# Reshaping a nanobody against a DUF1934 protein

The nanobody covers a surface of a bacterial DUF1934 domain-containing protein that is built mostly from beta strands. Nonpolar and aromatic side chains lie among asparagines and glutamates there, and a loop offers a tyrosine to the binder's framework. All structures and outcomes described here are computed predictions, and none comes from a laboratory measurement.

Target sequence: MSQPSGQQVPVKLHVTTHIYNGKNKESIEWIGFGQYLEKDTSKYIKYEEIIEEGTIKTIIKITEKEGLILRSGAVKMRLPFLINKQKVGSYESPYGVFQLVTDTKRLALEVEQQATTGSLDILYDLKMQGSNNGTYHMTISFKEETE

Starting nanobody: EVQLQASGGGLVQAGGSLRLSCAASGRTSSIYAMAWFRQAPGKEREFVTAILWSSGNTSYTDSVKGRFTISRDNAKNTVYLEMNSLKPEDTAVYYCATASPGRPWIGGIPLLPNYWGQGTQVTVSS

The predicted pose of the binder on its target:
């Protein structure tokens, strides 16, 4: 078992989100580059998107039973996860501030020992402003960039 | 590219109704969701409602729940906003919008829309 190092490792990321509403399914895919690090008992995935409106920085923090997605820059978002519990989050955009509630069904991060290759799997129900907004299945595959 | 054409605005007395339309053209196969925003004089543009293209799931800001209904016609690449029980505070320029695939989405609301229609003015007189 490796010790947390605090050093950031460059990784290629493949992020997929499936959104289920009844029998219907929507899918969003993103492929890009970011950083992976471990610090103390926490594991982090970080990446940035540069868009016309500015930069969106994303930090995903995973511990044993909890997860947190933070986005900052062009938007501000806090999306917390706790296995089998509801957690209150928020989303701020130039067009409004919205209350979010997650109901987390699965939260798993697998990282190969002594390697920087792994996958993150989050399955949750989302409420927005008190209304059911669907079931989300977010997966992130990452692999150390060796170039 | 996606082009959006909004129409159907006008002048109406309080308590009245209007129906807005937003027709999409261009790369319409990439549309994930469509949304309506509004901007009242001297105020920032704000979210009103959105609809997911495939599922038809909808979201509404609190001030319009029960009064406004968004719907879609996928064959015509068009969304509609039926506005009932209009109030003077609904007076605004209404914009339809969508975002490129891969931009962040929360609950069918385009997080950072980058395709906007020209606005259509809705004026509600007392």
């Amino acid at each position: 078992m490796s010790q947390p190092s605090g050093q950031q490792v460059p990784v290629k990321l493949h992020v997929t989100t499936h959104i289920y509403n009844g029998k219907n399914k929507e899918s969003i895919e993103w492929i890009g580059f970011g950083q992976y690090l471990e610090k103390d008992t926490s594991k982090y995935i970080k990446y940035e998107e540069i868009i016309e409106e500015g930069t969106i920085k994303t930090i995903i923090k995973i511990t044993e039973k909890e997860g947190l997605i933070l986005r900052s820059g062009a938007v501000k978002m806090r999306l917390p996860f706790l296995i089998n519990k509801q957690k209150v989050g928020s989303y701020e955009s130039p067009y409004g501030v919205f209350q979010l509630v997650t109901d987390t069904k699965r939260l798993a991060l697998e990282v190969e020992q002594q390697a920087t290759t792994g996958s993150l799997d989050i399955l949750y129900d989302l409420k927005m402003q008190g209304s059911n907004n669907g079931t989300y299945h977010m997966t992130i595959s990452f692999k150390e960039e060796t170039e | 590219e996606v082009q959006l054409q909004a129409s159907g605005g006008g002048l109406v007395q309080a308590g009245g109704s209007l129906r807005l339309s937003c027709a999409a053209s261009g790369r319409t196969s990439s549309i994930y969701a469509m949304a309506w925003f509004r901007q009242a004089p001297g105020k920032e543009r704000e979210f009103v409602t959105a609809i997911l293209w495939s599922s038809g799931n909808t979201s509404y800001t609190d001030s319009v729940k029960g009064r406004f209904t968004i719907s879609r016609d996928n064959a015509k690449n068009t969304v509609y906003l039926e506005m009932n029980s209009l109030k003077p505070e609904d007076t605004a320029v209404y914009y339809c919008a969508t975002a490129s695939p891969g931009r962040p989405w929360i609950g069918g609301i385009p997080l950072l829309p980058n395709y906007w229609g020209q606005g259509t003015q809705v004026t509600v007189s007392s």

Each step applies one or more swaps to the parent sequence, the best design so far. Swapped residues always belong to the binder, and numbering runs sequentially along each chain, without an antibody scheme.

## CDR2 and CDR3 on the strands

Swapping Ser55 to Lys in CDR2 makes the nanobody less likely to bind, by the model. The serine rests against target Asn21, while the variant has no reliable placement. A long, charged side chain may fit poorly there, and Ser55 stays.

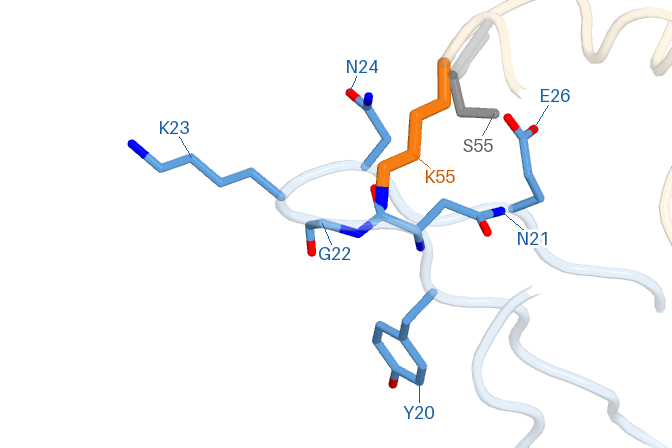
Ser55 to Lys overlaid on the parent pose, with the old side chain gray, the new one orange and target residues, including Asn21 and Lys23, blue. In every panel, a dashed line is a polar contact in that particular model; a bond that most other predictions lack is treated as absent in the text.

Pairing Ser55 to Asn with Ile106 to Gly also scores below the parent sequence. In CDR3, Ile106 lies against target Met77, Leu100 and Met128, nonpolar contacts that glycine has no side chain to make. That loss is a plausible cause, but the rejected variant's pose is uncertain and either swap could be responsible.

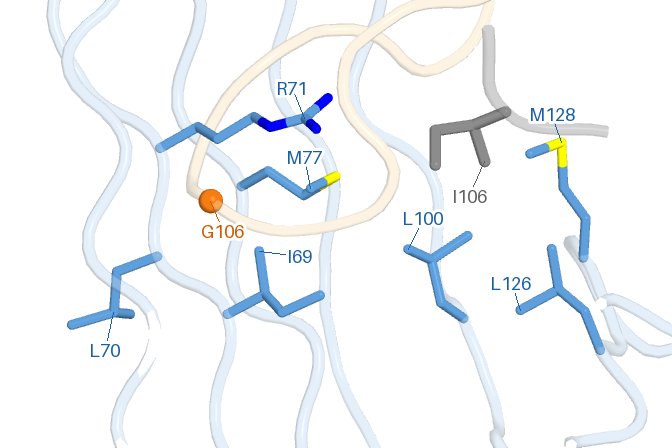
Ile106 to Gly overlaid on the parent pose, near target Met77, Leu100 and Met128.

Pro104 to Ile is predicted to destabilize the complex. The proline touches target Ile56, and with isoleucine the binder's position becomes unclear. Both are nonpolar, so shape or backbone preference may matter more than hydrophobicity. The swap is dropped.

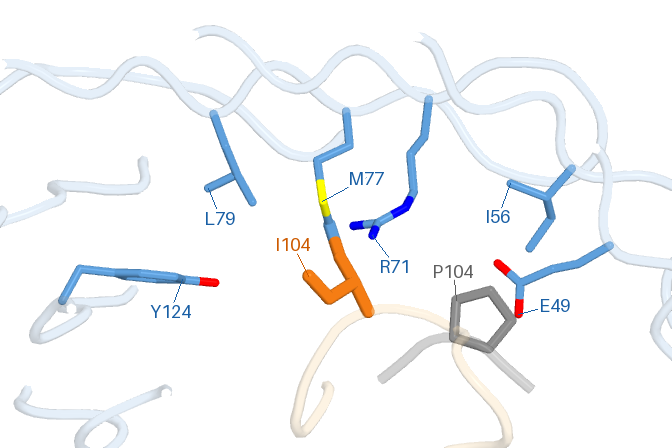
Pro104 to Ile, with target Ile56, Arg71 and Met77.

The next step combines Leu52 to Ser, Arg103 to Lys, Trp105 to Tyr and Leu111 to Met, and the result is expected to be a weaker binder. In the parent, Leu52 grazes target Asn21, Arg103 forms a salt bridge with target Glu53, Leu111 meets target Tyr91, and Trp105 has no steady partner. The variant yields no dependable pose to separate these effects, so the starting sequence stands.

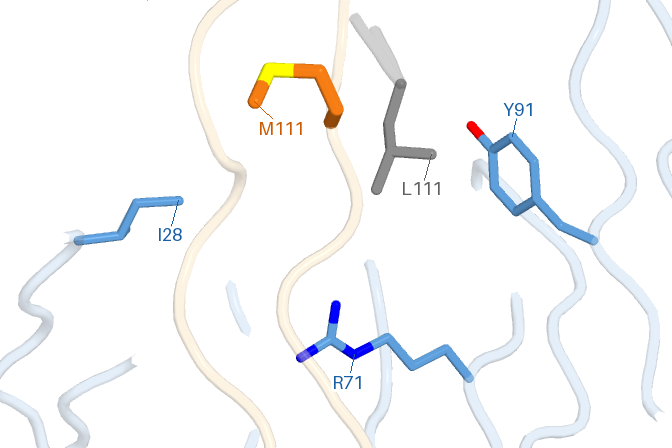
Leu111 to Met overlaid on the parent pose, with target Ile28, Arg71 and Tyr91.

## Around target Met128 and Asn133

With Ser59 to Phe and Trp105 to Ile, the design scores far above the parent sequence. Ser59 makes a hydrogen bond to target Asn133, whereas the phenyl ring spreads across target Met128, Ser131, Asn132 and Asn133, probably burying more surface. Ile105 only brushes target Arg71 and Met77.

Elsewhere, binder Asn57 gains a hydrogen bond to the backbone of target Asn132, and the backbone of binder Leu111 gains one to target Ser93. This step alone cannot divide the credit, and both swaps carry forward.

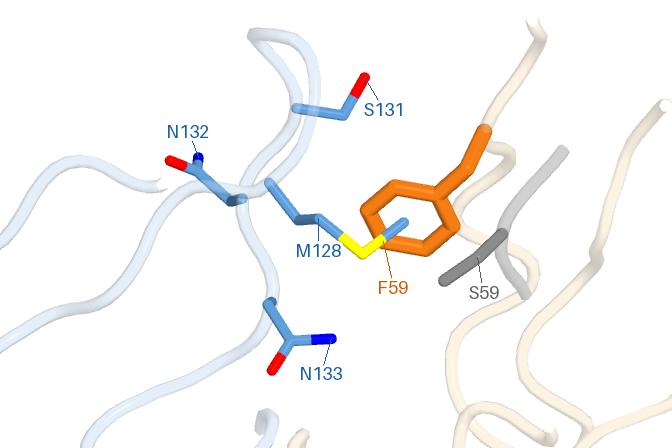
Ser59 to Phe, with target Met128, Ser131, Asn132 and Asn133.

Together, Ile31 to Asn, Phe59 to Ser and Ile109 to Val are predicted to destabilize the complex greatly. Asn31 picks up contact with target Glu26, and Val109 still reaches target Met128. Position 59, however, trades broad packing for its old hydrogen bond, and the bond to target Ser93 disappears. Losing the ring seems the likeliest cause, though it is not isolated here. None of these swaps is kept.

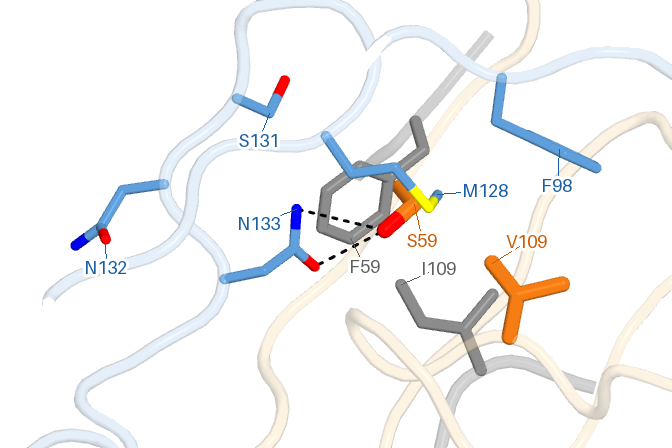
Phe59 to Ser and Ile109 to Val, with target Phe98, Met128 and Asn133.

Thr58 to Tyr lowers the modelled likelihood of binding. The threonine's backbone hydrogen bonds to target Ser131, but tyrosine finds no lasting contact, and the bonds to target Asn132 and Ser93 vanish too. This suggests that a side chain can matter by positioning the backbone. Thr58 remains.

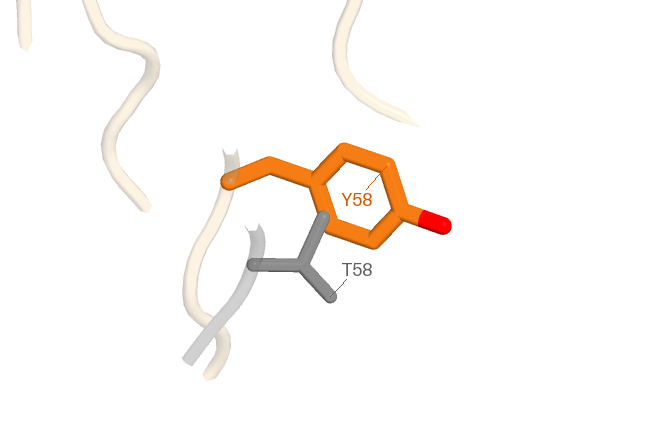
Thr58 to Tyr, with no target residue close enough to draw.

Ile109 to Leu is expected to give a stronger binder and enters the parent sequence. Isoleucine sits against target Met128, while leucine only skims Met128 and Asn133, so the contacts do not explain the gain.

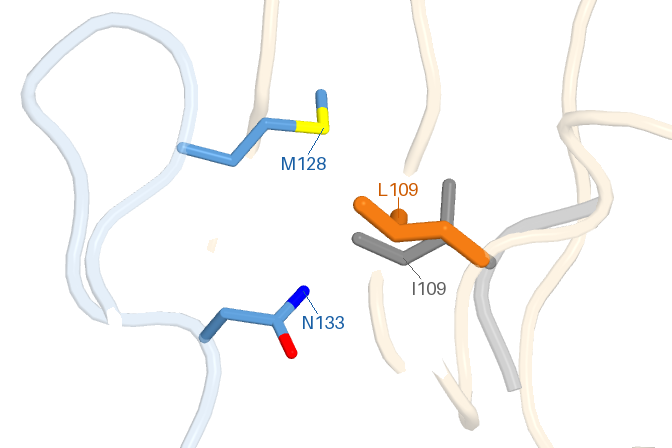
Ile109 to Leu, with target Met128 and Asn133.

On its own, Phe59 to Ser makes binding far less likely, by the model. The ring's contacts with target Met128 and Ser131 through Asn133 are removed, and the nanobody can no longer be placed with confidence. This single swap shows how much the prediction depends on Phe59, which is retained.

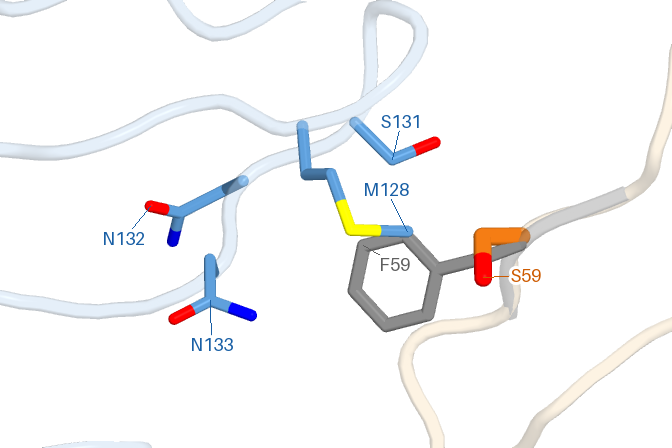
Phe59 to Ser overlaid on the parent pose, with target Met128, Ser131, Asn132 and Asn133.

## The surface beneath CDR3

A variant carrying Arg103 to Ala and Leu111 to Pro scores far below the parent sequence and is discarded. Alanine cannot form the salt bridge to target Glu53. Leu111 nestles against target Tyr91, Phe98 and Met128 and bonds through its backbone to Ser93, whereas proline is shorter and lacks a backbone NH. Either loss could matter, and no trustworthy pose distinguishes them.

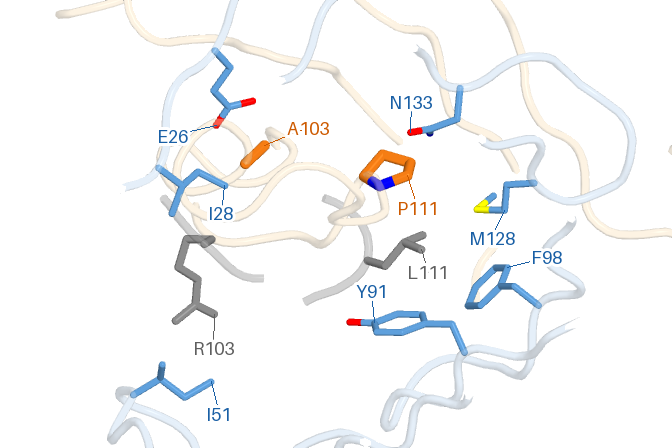
Leu111 to Pro and Arg103 to Ala overlaid on the parent pose, with target Ile51, Tyr91, Phe98 and Met128.

Gly102 to Phe is expected to produce a much weaker binder. Glycine lightly touches target Glu26 and Ile28, and the variant has no well-defined placement. There may be no room for a ring, or the loop may need glycine's flexibility. Gly102 stays.

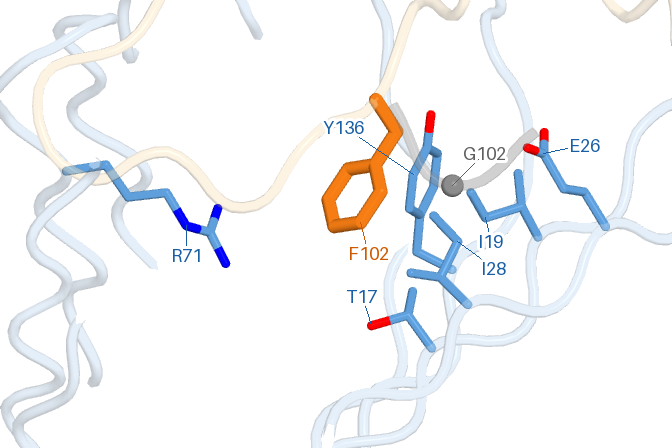
Gly102 to Phe overlaid on the parent pose, near target Ile19, Glu26 and Ile28.

Combining Ile31 to Thr, Pro104 to Gly, Gly108 to Ala and Leu109 to Ile is predicted to stabilize the complex. Position 31 has no steady contact before or after. Pro104 has none in this parent either, while Gly104 grazes target Ile28. Position 108 shifts its light contact from target Glu26 to Arg71, Met77, Tyr124 and Tyr136, and Ile109 now presses on target Arg71 and Tyr91.

Binder Pro110 also gains packing against target Met128. Relocating a glycine may let the loop settle differently, but no single swap can be credited. All four are kept.

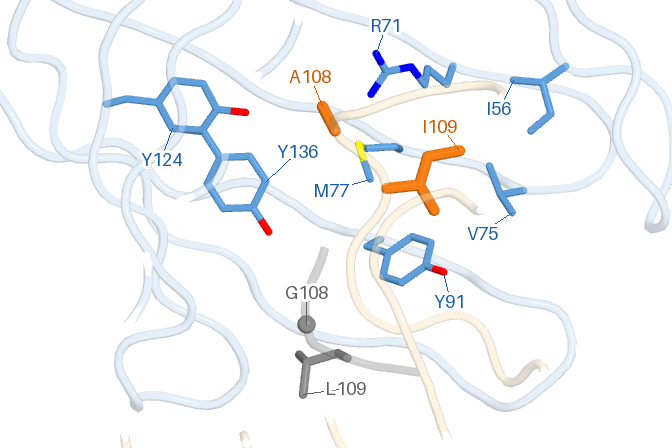
Leu109 to Ile and Gly108 to Ala, with the old binder overlaid on the new pose near target Arg71, Met77 and Tyr91.

Ile106 to Leu scores below this parent and is set aside. Faint contacts with target Ile28, Glu49 and Arg71 become faint contacts with Arg71 and Met138. Meanwhile, binder Tyr32, Leu52 and Ser54 lose interactions with target Asn21, which suggests that a change in branching can be felt in other loops.

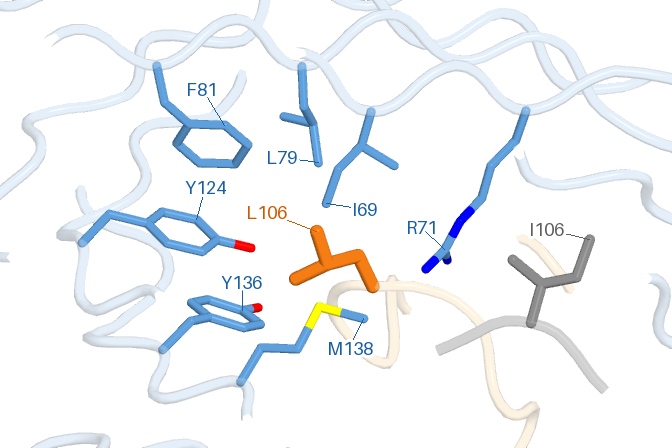
Ile106 to Leu, with the old binder overlaid on the new pose near target Arg71 and Met138.

After Ala33 to Pro, Ala99 to Ser and Ile105 to Trp, the model finds the nanobody more likely to bind. Positions 33 and 99 make no consistent target contact in either form. Ile105 lies against target Glu49 and Ile51, while tryptophan, in a shifted pose, covers target Ile56, Arg71, Met77 and Tyr91. Binder Ile106 now meets target Ile51, and the backbone of Ala108 bonds to target Asn133.

The broad indole plausibly suits this patch, yet it had no steady partner in the starting design, so its role appears to depend on the surrounding sequence. The three swaps carry forward as a group.

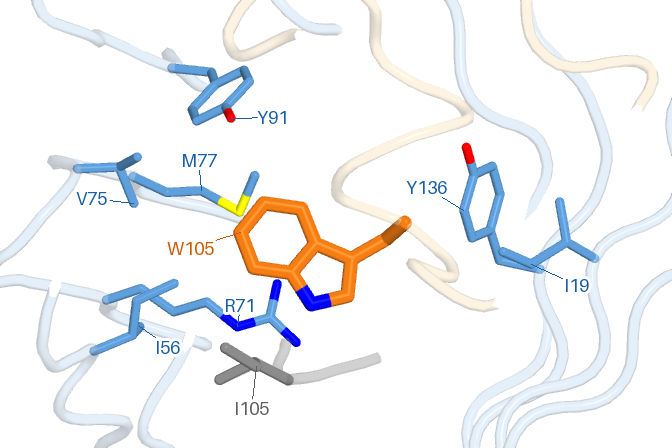
Ile105 to Trp, with the old binder overlaid on the new pose near target Ile56, Arg71, Met77 and Tyr91.

Gly104 to Ile is predicted to destabilize the complex sharply. Glycine skims target Ile19, Glu26 and Ile28, and isoleucine only Ile28. Although new polar contacts appear elsewhere, binder Trp105 loses its packing against target Arg71, and binder Tyr60 its backbone bond to target Gln129. Isoleucine has now fared worse than both proline and glycine here, perhaps because its branched bulk distorts the loop. Gly104 is kept.

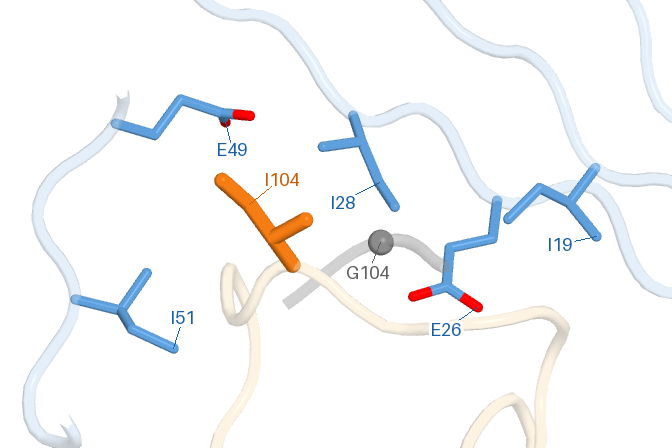
Gly104 to Ile, with target Ile19, Glu26 and Ile28.

## The whole interface

The best design scores far above the start, and its interface is predicted with confidence. Its net changes are Ile31 to Thr, Ala33 to Pro, Ser59 to Phe, Ala99 to Ser, Pro104 to Gly and Gly108 to Ala.

Final nanobody: EVQLQASGGGLVQAGGSLRLSCAASGRTSSTYPMAWFRQAPGKEREFVTAILWSSGNTFYTDSVKGRFTISRDNAKNTVYLEMNSLKPEDTAVYYCATSSPGRGWIGAIPLLPNYWGQGTQVTVSS

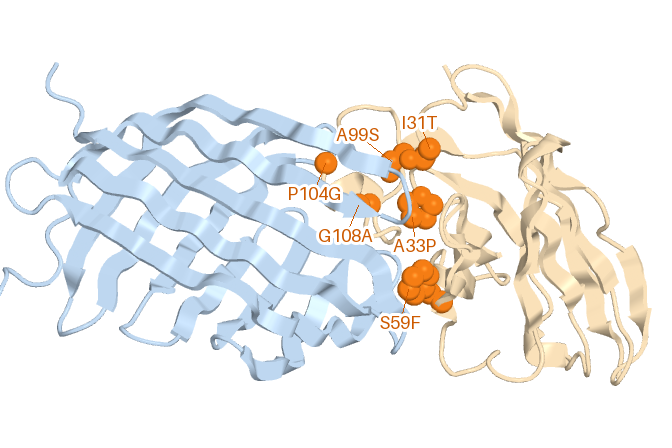
The final complex, with the target pale blue, the binder pale orange and side chains that differ from the start as orange spheres.

Against this target, the predictions most clearly favor phenylalanine at binder position 59, lying across target Met128 and Ser131 through Asn133, beside a threonine at 58. In CDR3 they favor glycine at 102 and 104, followed by nonpolar side chains: Trp105, Ile106, Ile109 and Leu111 together cover target Ile51, Met77, Tyr91 and Phe98. Binder Arg103 pairs with target Glu53, though its contribution is never isolated. Framework Phe37, Arg45, Phe47 and Trp116, all untested, surround target Tyr95.

The predictions disfavor lysine at 55, tyrosine at 58, serine at 59, phenylalanine at 102, isoleucine at 104 and leucine at 106, as well as replacing Arg103 and Leu111 together.